Antibody Fv design against an ArsR family transcriptional regulator

This site on a bacterial ArsR family transcriptional regulator mixes exposed nonpolar side chains with amides and charges of both signs. A binder has to cover the nonpolar surface while compensating the nearby polar groups for the water they lose. All structures and binding effects described here are computed, not measured.

Target sequence: MINKRILDINKALSNATRINILKWLKDPEGNFPPHKDLGHFNDGVCGQNIQIKSGLSQPTISHYLSGMHRAGLLISTRHGKWTYFKRNEKVIKEYLNTLHQEL

Starting Fv: VH: EVQLVQSGAEVKKPGSSVKVSCKASGGNFRNSGFSWVRQAPGQGLEWMGGILIFYDKTNYAQKFQGRVTITADESTSTAYMELSSLRSEDTAVYYCARTDNIGFQIDSWGQGTLVTVSS VL: NFMLTQPHSVSESPGKTVTISCTRSSGSIGDYNVYWYQQRPGSAPTTVIYRDDKRPSGVPDRFSGSIDSSSNSASLTISGLKTEDEADYYCQSPDFDLITLVFGGGTKLTVL

The two are predicted to dock like this:
């Protein structure tokens, strides 16, 4: 049975850049330099680095990341003035399993 | 500590080009940005443009768009700035500055390169 | 985009305290880091304050930075002024929408 969460995720992923953000975050070390203040990717990738790699404006990327977070695809963590994003692997796994079973 | 060593002073004729080099030692070149900032005699600091090495992305101040090219060579840990169609008002000291990987925090300045444009 | 406005010059006697302001024309100054550079005649700039209020190693603790959200400004404060502090001082803040650095116009500090 397809529920509202699945439809919200489908909507969030109906954009090439938002799919690419998930793909990039699958391999942070290969796609991004670490943020200077943290030096690691334990809490994900800084939104500014995601914006730079995407080539899109800050308002557009902020909107995309907020939408993906509301859909449950991303986990956000704030350190100082910066927000870090990583994949919500549990939600992504549940989404893929549901699609496999229902489609 | 990061050290930035720039190429030597140059005297140029109007209409020519100049290419200034900035060799970095220490630090992680690939995870750095480089900005170019000039200072005309008696004037303040003027940002010209910058590069983020990891992304190979550049941005230029609108005033210099079309005349400035910023590049880098990872194999020599060297950043470059080329300014074309030189005019007398381009007479200035040109600084390279190393930044963090998002281009916002300068942590090191080169010694400056005087470029004099005269006929 | 925005501008950073500094007084053109300030002066004060040795041993006294001076404050150099840096006012942001649009957007909140508290949302972005502010950096301060010292430039002596004939020399490259050097960082004296980074990320609003932090000193690099080797910068004396008589240099301090602060942010005032109500006036949308940053300040560089130098206490216990010495003749060696006579220099030009620049504030700088990034434009996060692009790889862009915005410098203030600079302030000439004279120590009389």

Numbering runs sequentially along each chain rather than following an antibody scheme. Binder residues are labelled heavy or light, and all others belong to the target.

1. Light Pro94→Glu and light Leu98→Val bring a predicted increase in binding. Neither CDR-L3 position holds a steady contact beforehand. Light Val98 now rests against the target's helical Gln48 and Ile52, while light Glu94 grazes Trp82. Light Arg51 takes over packing on Trp82 from heavy Ile102 and heavy Phe104. Added helix coverage may help, but neither edit is tested alone. Both carry forward.

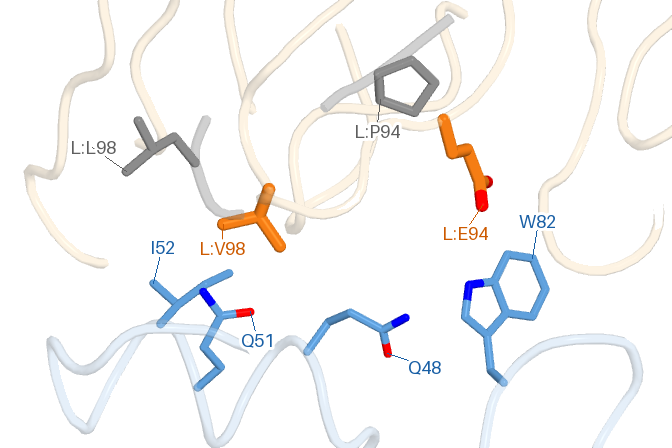
Light Leu98→Val and light Pro94→Glu with target Gln48, Gln51, Ile52 and Trp82, showing old side chains in gray, new in orange and target residues in blue. Throughout, dashed lines are the polar contacts of just the one model drawn; a bond that most other predictions lack is treated as absent in the text.

2. With heavy Phe54→Val and light Asp31→Glu, predicted affinity is far lower than that of the running best. Heavy Phe54, in CDR-H2, covers Asn31, Phe32 and Pro33, whereas light Asp31 only brushes Lys81. Losing the ring is a plausible cause, but this candidate cannot be placed reliably, so its contacts are unknown.

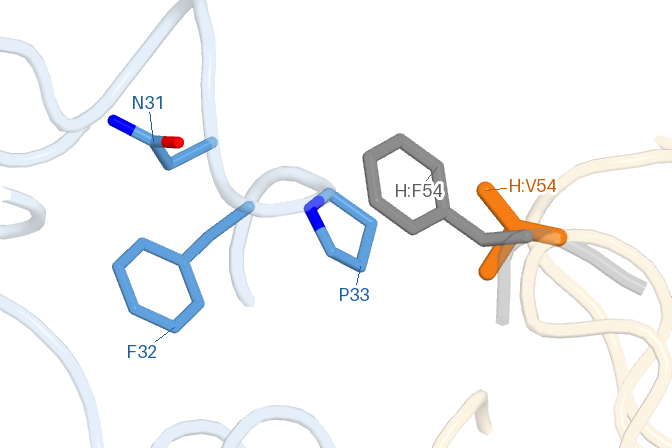
Heavy Phe54→Val with target Asn31, Phe32 and Pro33.

3. Given heavy Ile102→Gln, affinity is expected to decrease. This CDR-H3 residue trades packing against Gln48 and Ile52 for a hydrogen bond to Asn49, which loses its bond to heavy Tyr55. Nonpolar contact apparently goes with no net polar gain.

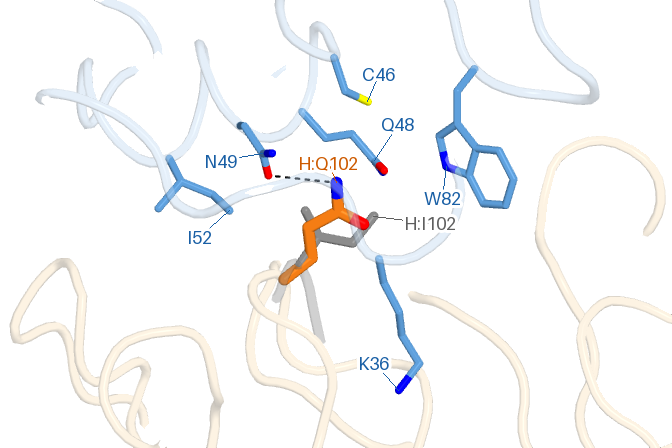
Heavy Ile102→Gln with target Gln48, Asn49, Ile52 and Trp82.

4. Heavy Tyr55→Asp with light Gly30→Ser is modelled as a worse binder. The CDR-H2 tyrosine spans Pro33, Ile52 and Lys53 and hydrogen-bonds to Asn49, but aspartate reaches only Ile52. Heavy Asn31 also leaves Pro33. Light Ser30 preserves the backbone bond to Lys81, making the missing tyrosine the likelier cause.

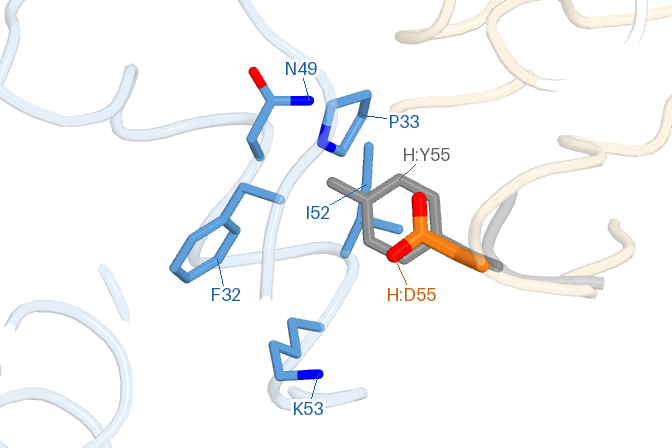
Heavy Tyr55→Asp with target Pro33, Asn49, Ile52 and Lys53.

5. The candidate with heavy Lys57→Phe and heavy Asp100→Asn loses predicted strength against the running best. Heavy Lys57 skims Ile52 and Gly55, and its replacement finds no lasting partner. In CDR-H3, neutralizing heavy Asp100 reduces a salt bridge with Lys36 to a glancing contact, which may account for the loss.

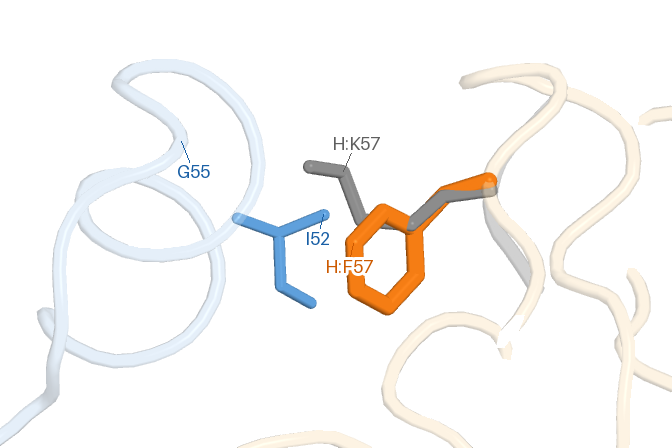
Heavy Lys57→Phe with target Ile52 and Gly55.

6. For heavy Phe54→His and light Ile29→Leu, the computed change in binding is a decrease. Histidine keeps Phe32 and Pro33 but misses Asn31, suggesting that a smaller, more polar ring covers this patch less well. In CDR-L1, a backbone bond to Lys81 simply moves from light Gly30 to light Leu29.

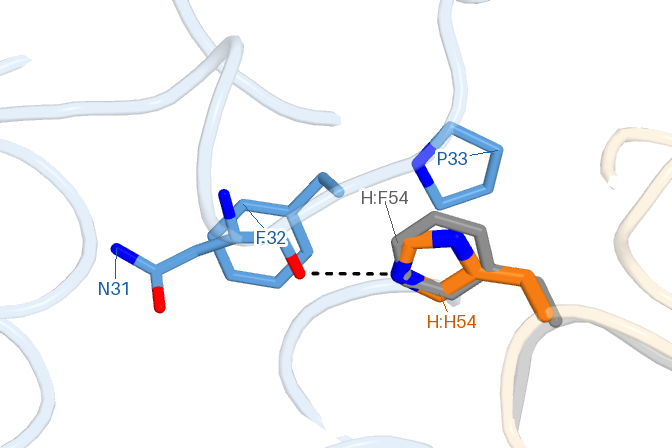
Heavy Phe54→His with target Asn31, Phe32 and Pro33.

7. Heavy Asn31→Ile, heavy Asn101→His and light Phe96→Tyr give lower predicted affinity than the running best. Heavy Ile31 retains the CDR-H1 contacts with Pro33 and Pro34. Heavy His101 stays on Pro33 but lacks the hydrogen bond to the Pro34 backbone, and light Tyr96 keeps Gln58 while releasing Pro59. The effects cannot be separated.

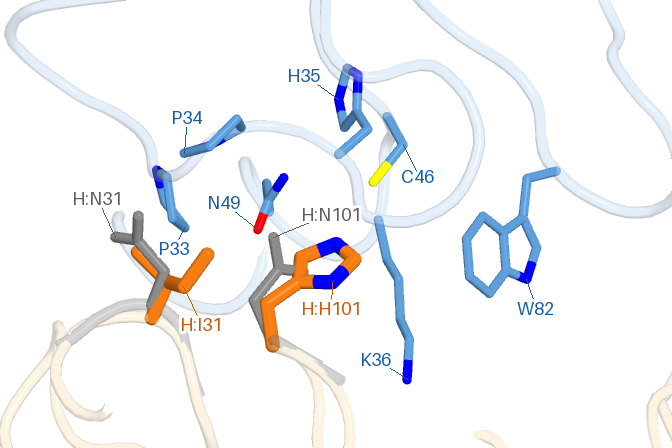
Heavy Asn101→His and heavy Asn31→Ile with target Pro33, Pro34, His35 and Asn49.

8. After heavy Asn101→Ile, light Arg51→Tyr and light Phe96→Ile, affinity is expected to fall sharply. In CDR-L2, light Tyr51 still meets Trp82 but replaces the Asp37 salt bridge with a hydrogen bond and packing. Heavy Ile101 loses the bond to Pro34, and light Ile96 loses Pro59. Heavy Ile102 also leaves Ile52, and light Val98 leaves Gln48, so several losses probably add up.

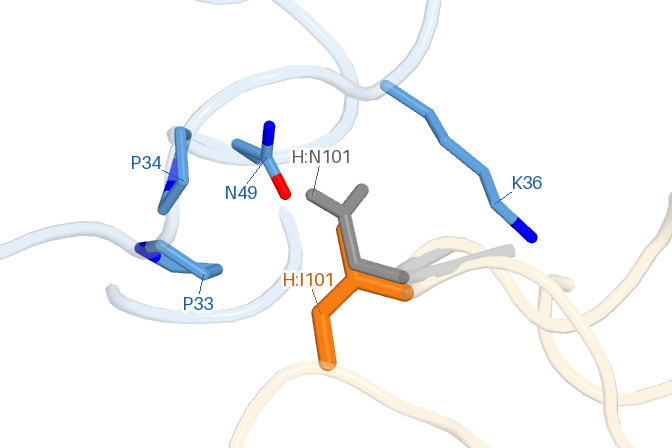
Heavy Asn101→Ile with target Pro33, Pro34, Lys36 and Asn49.

9. Heavy Ile102→Thr, light Phe96→Ser and light Val98→Pro are predicted to make a worse binder. Heavy Thr102 keeps only Gln48 and light Pro98 only Ile52, where each predecessor touches both. Light Ser96 exchanges packing on Gln58 and Pro59 for a backbone bond to Gln51, and heavy Tyr55 loses its Asn49 bond. Thinner nonpolar coverage is a reasonable explanation.

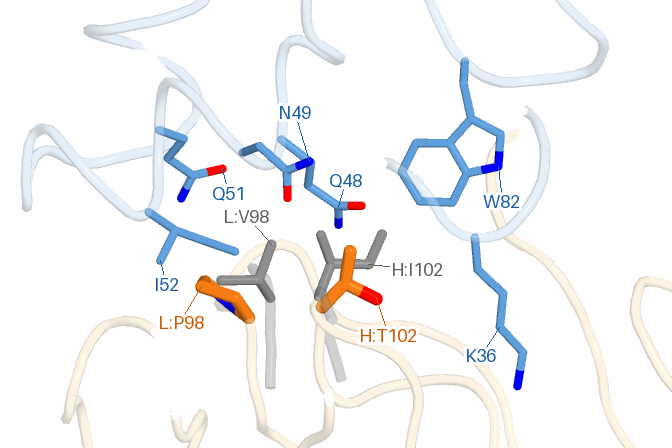
Heavy Ile102→Thr and light Val98→Pro with target Gln48, Asn49, Gln51 and Ile52.

10. With light Phe96→Leu and light Val98→Pro, the modelled interaction weakens against the running best. Light Leu96 lies on Gln48 and Gln58 rather than Gln58 and Pro59, and light Pro98 lets go of Gln48 and Ile52. New contacts from light Asp97 to Ser57 and light Ile99 to Ile52 seem insufficient to compensate.

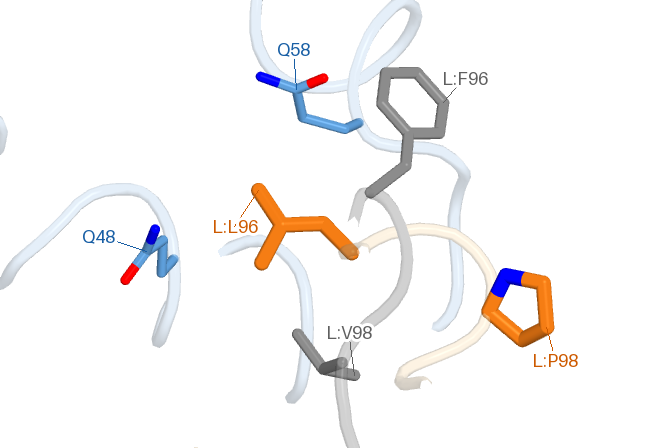
Light Phe96→Leu and light Val98→Pro with target Gln48 and Gln58, the old binder overlaid on the new pose.

11. Light Asn33→Tyr produces a predicted increase in binding. The CDR-L1 asparagine hardly reaches Lys81 and Trp82, while tyrosine lies against both, adds Gly80 and hydrogen-bonds to the Lys81 backbone. Among other shifts, heavy Ile102 regains Trp82. A long ring with a polar tip appears to suit a loop offering both packing surface and exposed backbone. The edit carries forward.

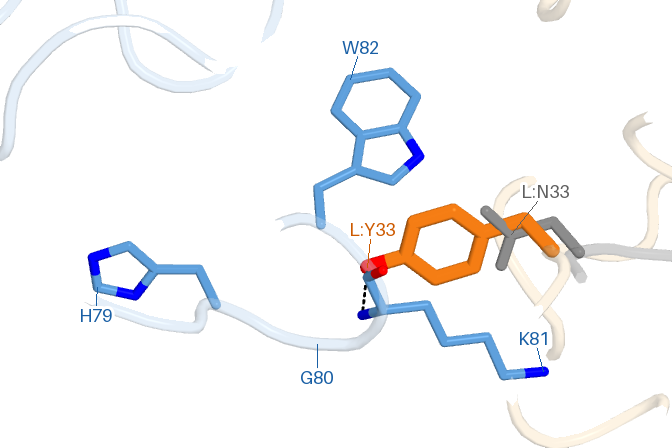
Light Asn33→Tyr with target His79, Gly80, Lys81 and Trp82.

12. Light Asp97→Asn leaves predicted affinity similar to that of the running best. Neither side chain engages the target steadily, which may explain why the charge matters little, although light Phe96 picks up Gln58. The edit is not kept from this candidate.

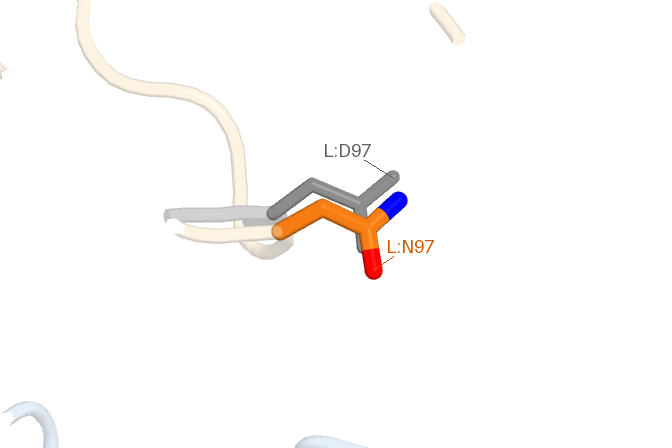
Light Asp97→Asn, with no target residue near enough to draw.

13. Given heavy Asn101→Ser, light Asp97→Asn and light Val98→Pro, affinity is expected to increase. Heavy Ser101 stays on Pro33 but gives up hydrogen bonds to Pro34 and Asn49. Light Pro98 leaves Gln48 and Ile52, and light Glu94 leaves Trp82. In exchange, light Asn97 reaches Pro59, heavy Asp100 packs against Lys36, and light Phe96 gains Gln48 plus a backbone bond to Gln51. A better-seated CDR-L3 may outweigh the losses, though no single edit can be credited. All three carry forward.

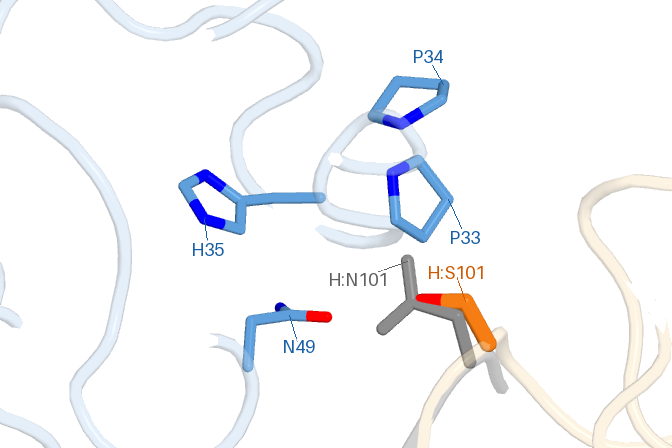
Heavy Asn101→Ser with target Pro33, Pro34, His35 and Asn49.

14. Light Tyr33→Asn, light Phe96→Gln and light Asn97→Asp yield what is computed to be a worse binder. Light Asn33 again only grazes Lys81 and Trp82. Light Gln96 keeps Gln58 but loses Gln48, Trp82 and the Gln51 bond, while light Asp97 leaves Pro59 to bond with Gln51. Removing two rings around Trp82 probably costs more than that bond returns.

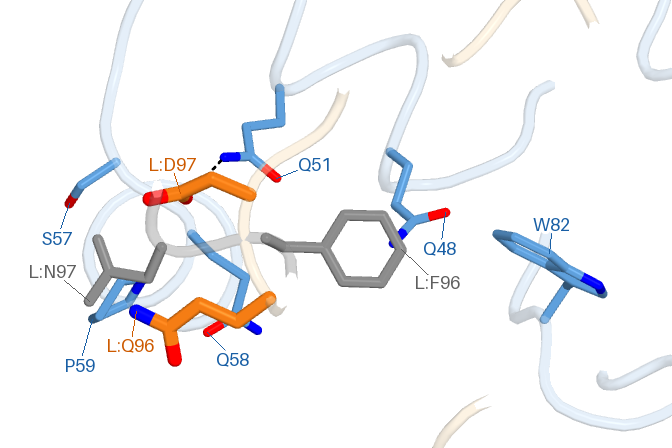
Light Phe96→Gln and light Asn97→Asp with target Gln48, Gln51, Gln58, Pro59 and Trp82.

15. The candidate with heavy Phe54→Trp, heavy Ser101→Leu and light Tyr32→Phe loses a great deal of predicted strength against the running best. Heavy Trp54 misses Asn31, as histidine does. Heavy Leu101 still meets Pro33, and light Phe32 retains the backbone bond to Lys81, but heavy Ile102 shifts from Ile52 to Cys46. Added bulk may disturb the fit, though the contacts do not fully explain so large a drop.

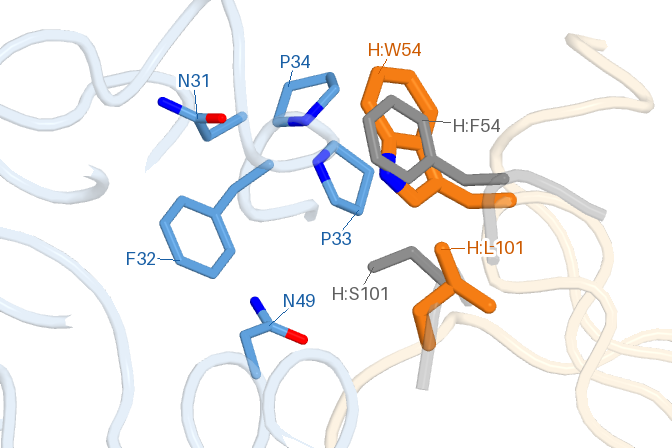
Heavy Phe54→Trp and heavy Ser101→Leu with target Asn31, Phe32, Pro33, Pro34 and Asn49.

16. Heavy Tyr55→Arg, heavy Asp107→Ile and light Tyr33→Trp bring a large predicted decrease in binding. They replace two tyrosines that both pack and hydrogen-bond, and remove a salt bridge to Lys36. Arginine might also repel Lys53, but no trustworthy structure emerges to test that idea.

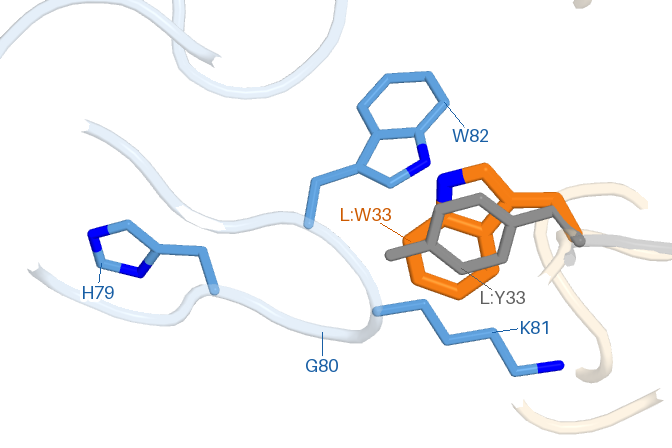
Light Tyr33→Trp with target His79, Gly80, Lys81 and Trp82, the variant overlaid on the earlier design's pose.

Candidate 13 is the overall best, predicted to bind far better than the start, with moderate confidence in its interface. It carries heavy Asn101→Ser, light Asn33→Tyr, light Pro94→Glu, light Asp97→Asn and light Leu98→Pro, the last by way of valine.

Final Fv: VH: EVQLVQSGAEVKKPGSSVKVSCKASGGNFRNSGFSWVRQAPGQGLEWMGGILIFYDKTNYAQKFQGRVTITADESTSTAYMELSSLRSEDTAVYYCARTDSIGFQIDSWGQGTLVTVSS VL: NFMLTQPHSVSESPGKTVTISCTRSSGSIGDYYVYWYQQRPGSAPTTVIYRDDKRPSGVPDRFSGSIDSSSNSASLTISGLKTEDEADYYCQSEDFNPITLVFGGGTKLTVL

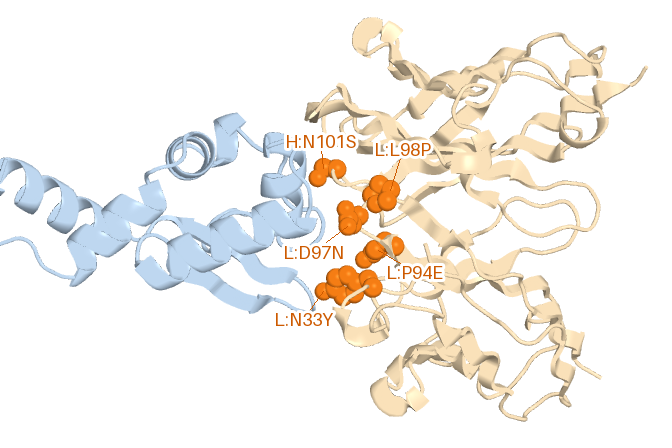
The final complex, with the target pale blue, the binder pale orange and side chains that differ from the start as orange spheres.

The predictions favor aromatic coverage from both chains: heavy Phe54 over Asn31 to Pro33, heavy Tyr55 across Pro33, Asn49 and Ile52, light Phe96 against Gln48, Gln58 and Trp82, and light Tyr33 on Lys81 and Trp82. That last tyrosine is the only gain isolated by a single edit. Another single edit supports keeping nonpolar heavy Ile102 on the helix.

Around this packing, the favored design pairs charges, with heavy Asp100 and heavy Asp107 at Lys36, light Arg51 at Asp37 and light Asp52 at Lys81. A small side chain appears to suit heavy position 101, while proline at light position 98 features in a gain only with light Phe96 intact. The predictions discourage resizing or removing the key rings, making heavy position 102 polar, enlarging heavy position 101 and neutralizing paired charges, though most of that evidence comes from combined edits.